# Nanobody mutations against a small secreted protein from Lasiosphaeriaceae

The target is a small secreted protein from Lasiosphaeriaceae: MFLNPAIVAAFTLASSTFASLTTAADPDQLAKRFDGTCRIIKDSLWHYIVTIPGDGHPGCGGALLDNIRGTGYQPQNWGAGPLSNGGCETSFALPAGSADAVNRGFQAAFGGTAGC

The starting nanobody, numbered sequentially along its chain: QVQLVESGGGVVQPGRSLRLSCAASGSTSSIDAMGWYRQAPGKQRELVASIIVRFDTKNYADSVKGRFTISRDNSKNTMYLQMNSLKPEDTAVYYCYAVTFRRTGGGGFEEEYYWGQGTQVTVSS

Structure prediction before any mutation:
Amino acid sequence: MFLNPAIVAAFTLASSTFASLTTAADPDQLAKRFDGTCRIIKDSLWHYIVTIPGDGHPGCGGALLDNIRGTGYQPQNWGAGPLSNGGCETSFALPAGSADAVNRGFQAAFGGTAGC
Amino acid sequence: QVQLVESGGGVVQPGRSLRLSCAASGSTSSIDAMGWYRQAPGKQRELVASIIVRFDTKNYADSVKGRFTISRDNSKNTMYLQMNSLKPEDTAVYYCYAVTFRRTGGGGFEEEYYWGQGTQVTVSS
């Protein structure tokens, strides 16, 4: 299913094809980028507080959690809740030195960076 | 700008309890985390317990799990450490701390730590 893509036989493009065979989340949607913020309290574990802007993506925090797990880490003490601007804030603990995994999970989930 | 004042330390016999308090003042609404470190003579300081304020997420050192409980009373901007079943190994100066974050010019955040003066806990027979 998928409502977005192909739709429309769109356009043209002999020339300016957008090679869009599009969907998705259509191709333009795949190019979208949702940057967050990252605060880290570095102790024997690293405790992250990550914000995810706007609710234009599936699941507050769940997508991030799943994608961090995809890097091989298991987040501990997970918390998540909405922000007044429609975004989401999450917190969790990972081993020291894990910031790159958080950034990769964020990129996989949302296309941008958490900035950790 | 956060100021922290600890209280509740003292000398107790093994097996007894103490409750430490940490009263925060100043820009307390910006505090993202609080906790307790301790340092025994000749040792490096170690984390005892911490709490992430928004989600009340609590973390403990293995050596104190099941005996110590961290908590906060938001209405008084005060954090507590309930210390039960105290052992001689718990003898240390206990420091409360708070963490805030400041935006940097590069778009990120830098953590700022605030520390109390320390309160002595001595567990001896």
């Amino acid at each position: 299913m998928f409502l977005n893509p192909a739709i429309v036989a769109a356009f043209t493009l002999a020339s300016s094809t957008f090679a869009s065979l599009t969907t998705a989340a259509d191709p333009d949607q795949l190019a979208k980028r949702f940057d967050g913020t990252c605060r880290i309290i570095k102790d024997s574990l690293w405790h992250y507080i990550v914000t995810i802007p706007g609710d234009g993506h599936p699941g507050c925090g769940g997508a991030l959690l799943d994608n961090i797990r995809g890097t091989g880490y298991q987040p501990q003490n997970w918390g998540a809740g909405p922000l007044s601007n429609g975004g989401c804030e999450t917190s969790f603990a990972l081993p020291a030195g894990s910031a790159d995994a958080v950034n990769r999970g964020f990129q996989a989930a949302f296309g941008g960076t958490a900035g950790c | 700008q956060v100021q922290l004042v600890e209280s509740g330390g003292g000398v107790v016999q093994p097996g007894r309890s103490l409750r430490l308090s940490c009263a925060a003042s100043g820009s307390t609404s910006s505090i993202d985390a609080m906790g307790w470190y301790r340092q025994a003579p000749g040792k490096q300081r170690e984390l005892v317990a911490s709490i992430i304020v928004r989600f009340d997420t609590k973390n403990y050192a293995d050596s104190v799990k099941g005996r110590f409980t961290i908590s906060r009373d938001n209405s008084k901007n005060t954090m507590y450490l309930q210390m039960n079943s105290l052992k001689p190994e718990d003898t240390a100066v206990y420091y409360c701390y708070a963490v805030t974050f400041r935006r940097t010019g590069g778009g990120g955040f830098e953590e700022e730590y605030y520390w109390g003066q320390g309160t002595q806990v001595t567990v001896s027979s």

All structures and binding effects here are predictions from modelled interfaces, not measurements.

## T28I, D32E and Y113W

Together, these mutations are expected to enhance affinity. In CDR1, the longer E32 keeps the salt bridge to target R39 and the packing on target I49, and now also packs against R39. In CDR3, W113 rests on target I41, which Y113 only grazed. Position 28 makes no lasting contact either way.

Elsewhere, binder E111 gains a hydrogen bond to the target's K42 backbone, while binder L47 and R54 stop packing on target D43 and E89, respectively. No single mutation can take the credit, and all three carry forward as the new parent.

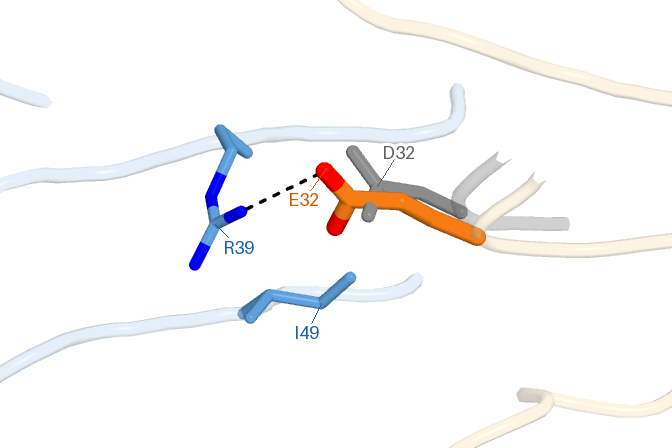
D32E beside target R39 and I49, with the old side chain in gray, the new one in orange and target residues in blue. Each close-up shows one of several predicted models, with close polar atoms joined by dashes; some don't hold up in repeat predictions, and the text doesn't count them.

## F109Y

This CDR3 mutation is predicted to weaken binding greatly. The parent's F109 lies against target T37 and R39, but the mutant has no reliable bound pose. Tyrosine adds only a hydroxyl, so the site may lack room or a partner for that polar group. F109 stays.

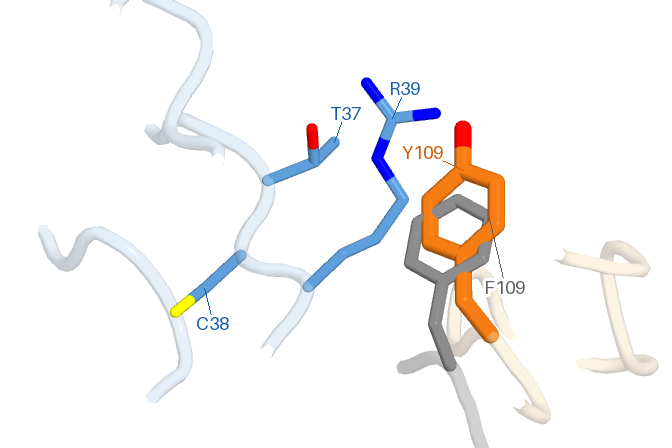
F109Y with target T37, C38 and R39.

## W113R

Arginine here is predicted to strengthen binding. W113 packed on target I41, whereas R113 forms a salt bridge with target D43. Binder L47 also regains its packing on D43 and binder Y97 hydrogen-bonds to it, although binder F55 loses contact with target T90. Pairing with the acidic residue appears to be worth more than the hydrophobic contact given up. This mutant becomes the parent.

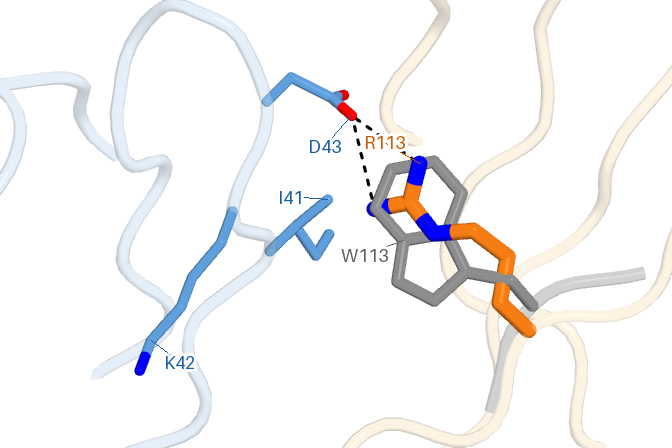
W113R near target I41, K42 and D43.

## V99N

V99N is expected to reduce affinity sharply. In the parent's CDR3, V99 packs on target I41. The mutant binds in a different modelled pose, with N99 hydrogen-bonded to the backbone of target A80. A polar amide probably suits I41 poorly, and the new bond does not compensate. Valine is retained.

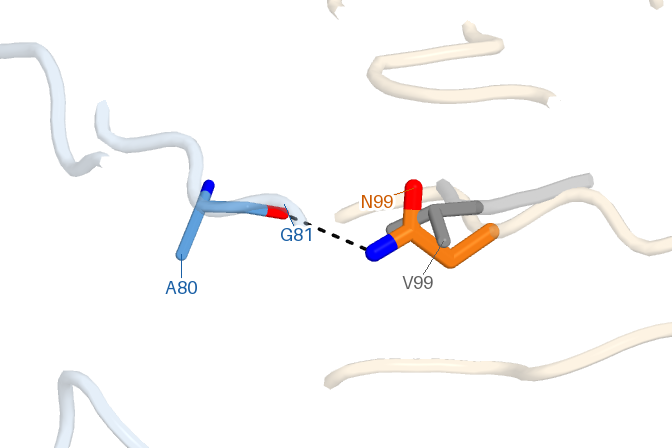
V99N near target A80 and G81, with the old binder laid onto the new pose.

## A33S, F101I and R103L

A large drop in affinity is predicted for this trio, and no dependable pose emerges. In the parent, A33 in CDR1 just brushes target I41, F101 in CDR3 covers target R39, I40 and I41, and R103 has no stable contact. Losing the F101 ring is a plausible cause, but the effects cannot be separated here. None of the three is kept.

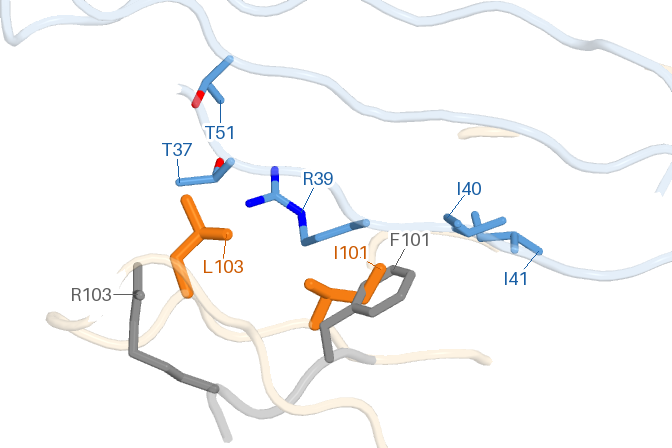
F101I and R103L near target T37, R39, I40 and I41, with the mutant laid onto the parent's pose.

## F101V

On its own, F101V is predicted to weaken binding severely, leaving no trustworthy pose. Phenylalanine spans three consecutive residues of a target strand, R39 to I41. Valine is also hydrophobic, but is probably too short to cover that stretch. The parent is unchanged.

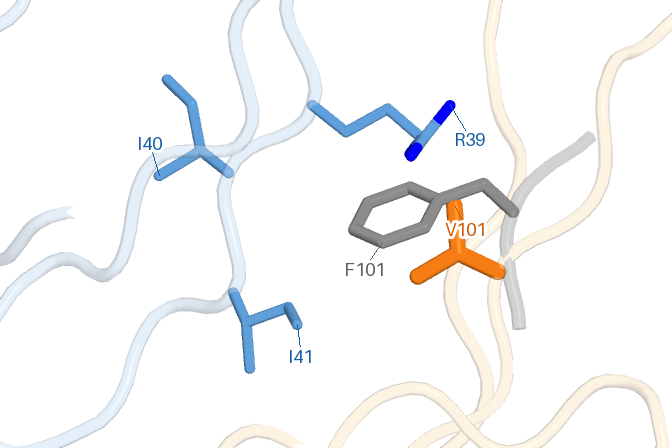
F101V beside target R39, I40 and I41.

## F101W

Tryptophan at the same position is also expected to reduce affinity greatly, again without a well-defined pose. It preserves aromatic character but enlarges the ring system facing target R39 to I41. With both smaller and larger side chains faring badly, the site seems to prefer phenylalanine's particular shape, so F101 remains.

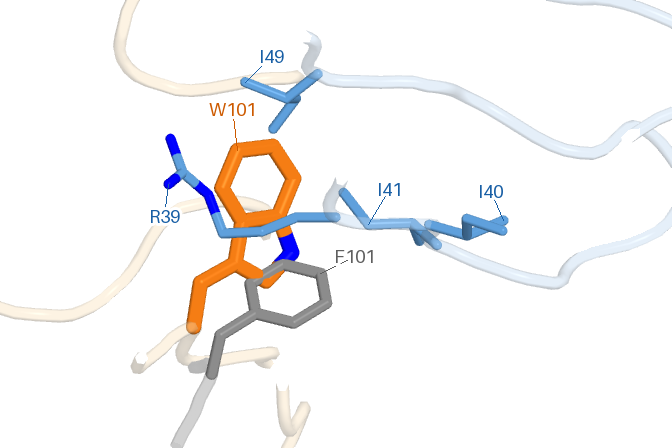
F101W near target R39, I40, I41 and I49, with the mutant laid onto the parent's pose.

## I52E

The prediction for this CDR2 mutation is much weaker binding. I52 only lightly touches target I41, H47 and S91, yet the glutamate mutant has no convincing pose. Even a lightly packed position can be shielded from water, and burying a charge there would be costly, which may explain the result. Isoleucine stays.

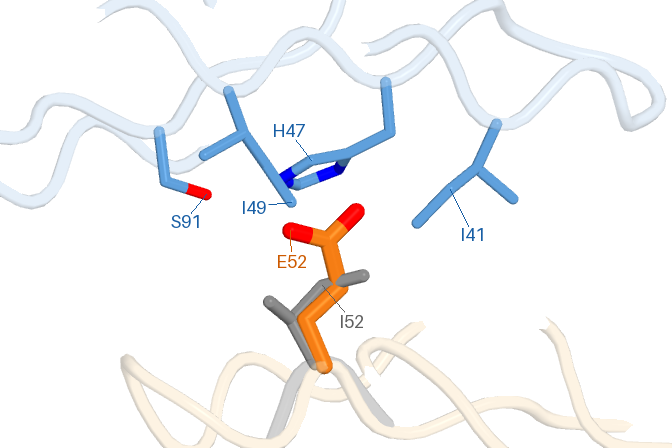
I52E among target I41, H47, I49 and S91, with the mutant laid onto the parent's pose.

## S30G, A33F and R113Y

This combination is expected to reduce affinity. In CDR1, position 30 has no persistent contact before or after, while F33 packs on target I41 and H47, reaching further than alanine did. Y113 gives up the salt bridge to target D43 and merely skims target I41 and K42.

Binder I52 and E32 gain packing on target S91 and I49, respectively, but E32 also comes close to the like-charged target E89. The poorer electrostatics may outweigh the extra packing, though no mutation is isolated. The parent is kept.

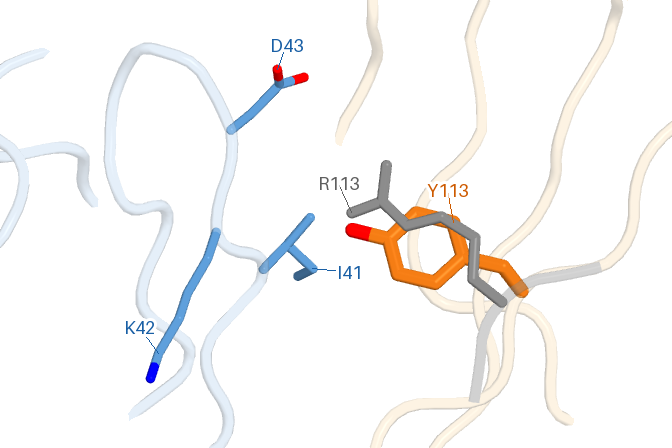
R113Y near target I41, K42 and D43.

## E32Q, F55Y and Y97F

These three chemically modest changes are predicted to weaken binding drastically, and the mutant has no reliable pose. E32Q removes the charge that pairs with target R39. F55Y adds a hydroxyl to a CDR2 ring lying on target G79, A80, E89 and S91. Y97F, in CDR3, removes the hydroxyl that bonds to target D43. Any of them could be responsible, and none carries forward.

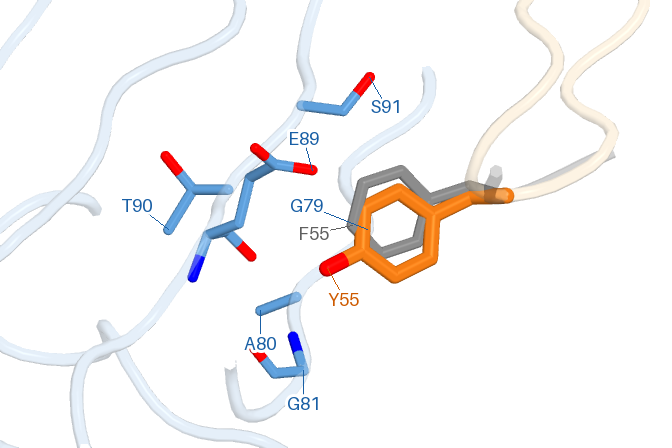
F55Y near target G79 to G81 and E89 to S91, with the mutant laid onto the parent's pose.

## I28T

Restoring the starting threonine is predicted to strengthen binding. Neither residue at this CDR1 position makes lasting contact with the target, although binder A33 now packs on target I41. The contacts offer no direct explanation, and a subtle shift of the loop is only a possibility. This mutant becomes the parent.

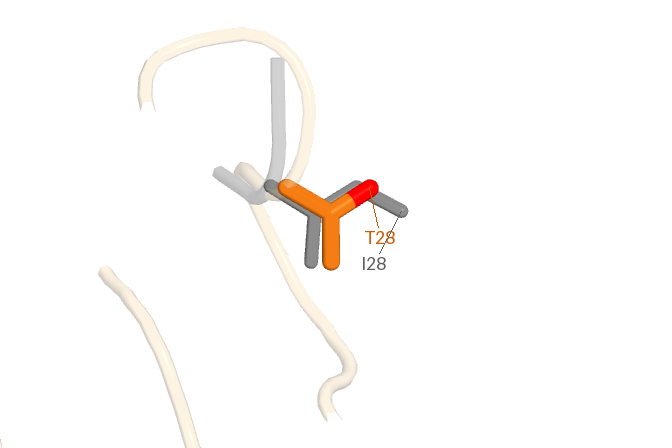
I28T, with no target residue close enough to be drawn.

## E111K

Reversing this CDR3 charge is expected to reduce affinity steeply, with no credible pose remaining. E111 hydrogen-bonds to the backbone of target K42. Lysine cannot accept a hydrogen bond as a carboxylate does, and it may also be repelled by target K42 and R39. Glutamate is retained.

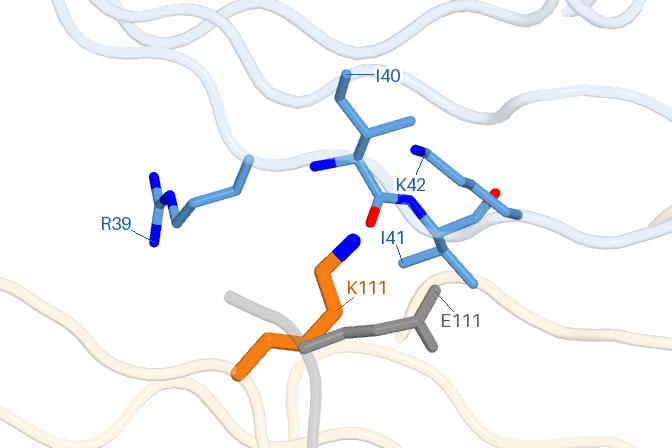
E111K near target R39, I40, I41 and K42, with the mutant laid onto the parent's pose.

## F101V in the T28 parent

In this background, F101V is again predicted to weaken binding greatly. The parent's ring still covers target R39 to I41, and the valine mutant again lacks a dependable pose. The apparent need for phenylalanine thus holds with either residue at binder position 28, and F101 stays.

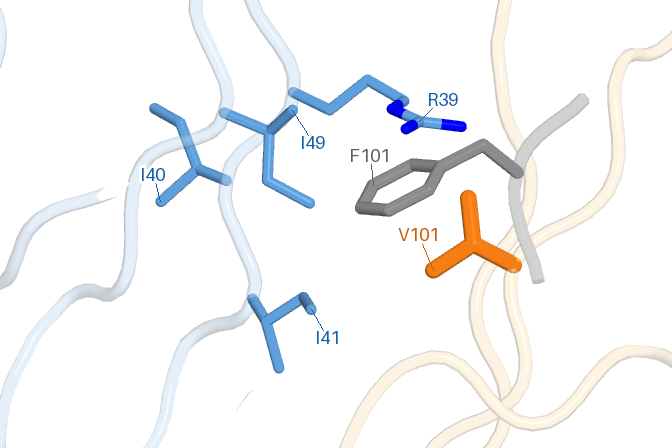
F101V with target R39, I40, I41 and I49.

## R113T

A large loss of affinity is expected from R113T, which yields no well-defined pose. In the current parent, R113 both forms a salt bridge with target D43 and hydrogen-bonds to the target's K42 backbone. Charge is probably not the whole story, since designs with tyrosine or tryptophan here still dock. Threonine may also be too short to reach the target. Arginine is kept.

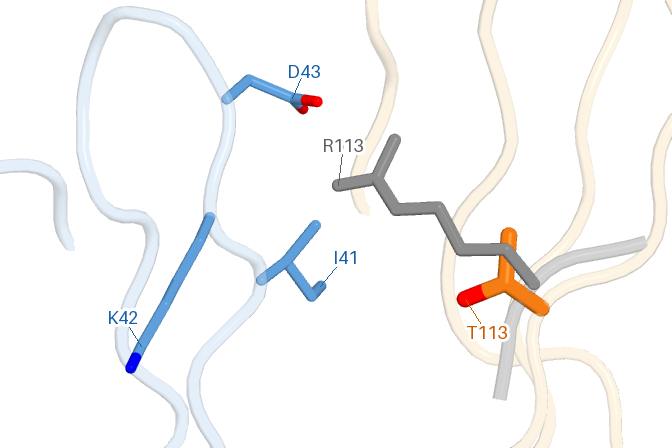
R113T near target I41, K42 and D43, with the mutant laid onto the parent's pose.

## S50Q, F101W and E111D

This mutant is predicted to bind far more weakly. In CDR2, Q50 hydrogen-bonds to target D43, where serine only grazed target H47. W101 packs on target R39 to I41 as phenylalanine did, so tryptophan can be accommodated in this setting. The shorter D111 loses the bond to the target's K42 backbone.

Binder T57 and N59 gain contacts with target H47. However, binder E32 stops packing on target R39, A33 leaves target I41, and Y97 loses its bond to target D43. These losses may outweigh the gains, but cannot be pinned on one mutation. The parent stands.

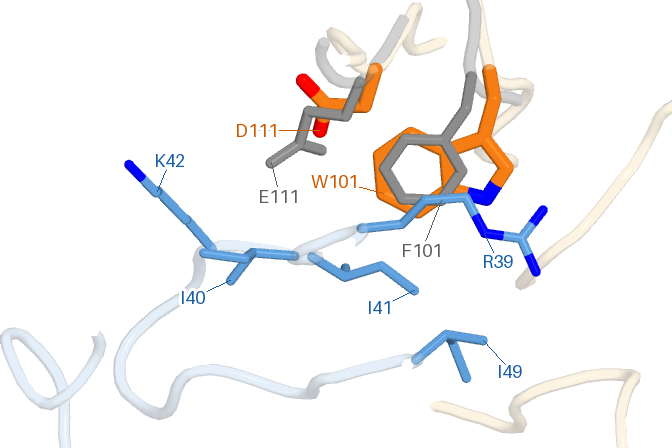
F101W and E111D near target R39, I40, I41, K42 and I49.

## The resulting design

The best design overall is the parent obtained with I28T: QVQLVESGGGVVQPGRSLRLSCAASGSTSSIEAMGWYRQAPGKQRELVASIIVRFDTKNYADSVKGRFTISRDNSKNTMYLQMNSLKPEDTAVYYCYAVTFRRTGGGGFEEERYWGQGTQVTVSS

It differs from the start only by D32E and Y113R. It is predicted to bind much more strongly, and its interface is modelled with confidence.

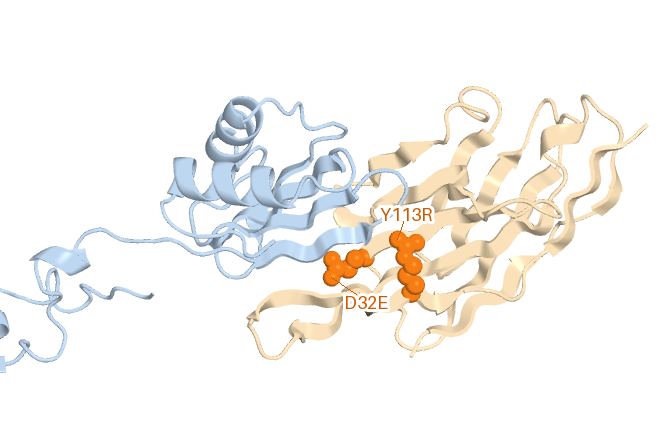
The whole final complex, with the target in pale blue, the binder in pale orange and side chains that differ from the start as orange spheres.

## What this target wants from a binder

The predictions favor closely fitted nonpolar side chains along the target's T37 to I41 strand: binder F109 on T37 and R39, F101 across R39 to I41, and V99 and A33 on I41. Binder I52 packs on target H47, while F55 covers target G79 to G81, E89 and S91, though F55 is never changed alone.

Around this packing, they favor long, complementary charged side chains. Binder E32 pairs with target R39, R54 with target E89, and R113 with target D43, which binder Y37 and Y97 also hydrogen-bond. Binder E111 and R113 both reach the target's K42 backbone.

The predictions disfavor resizing binder F101, adding a hydroxyl to F109, putting asparagine at 99 or glutamate at 52, reversing the charge at 111, and shortening R113 to threonine. Away from the contact surface, they prefer threonine to isoleucine at binder position 28. Extra contacts elsewhere are not expected to make up for disturbing this fit.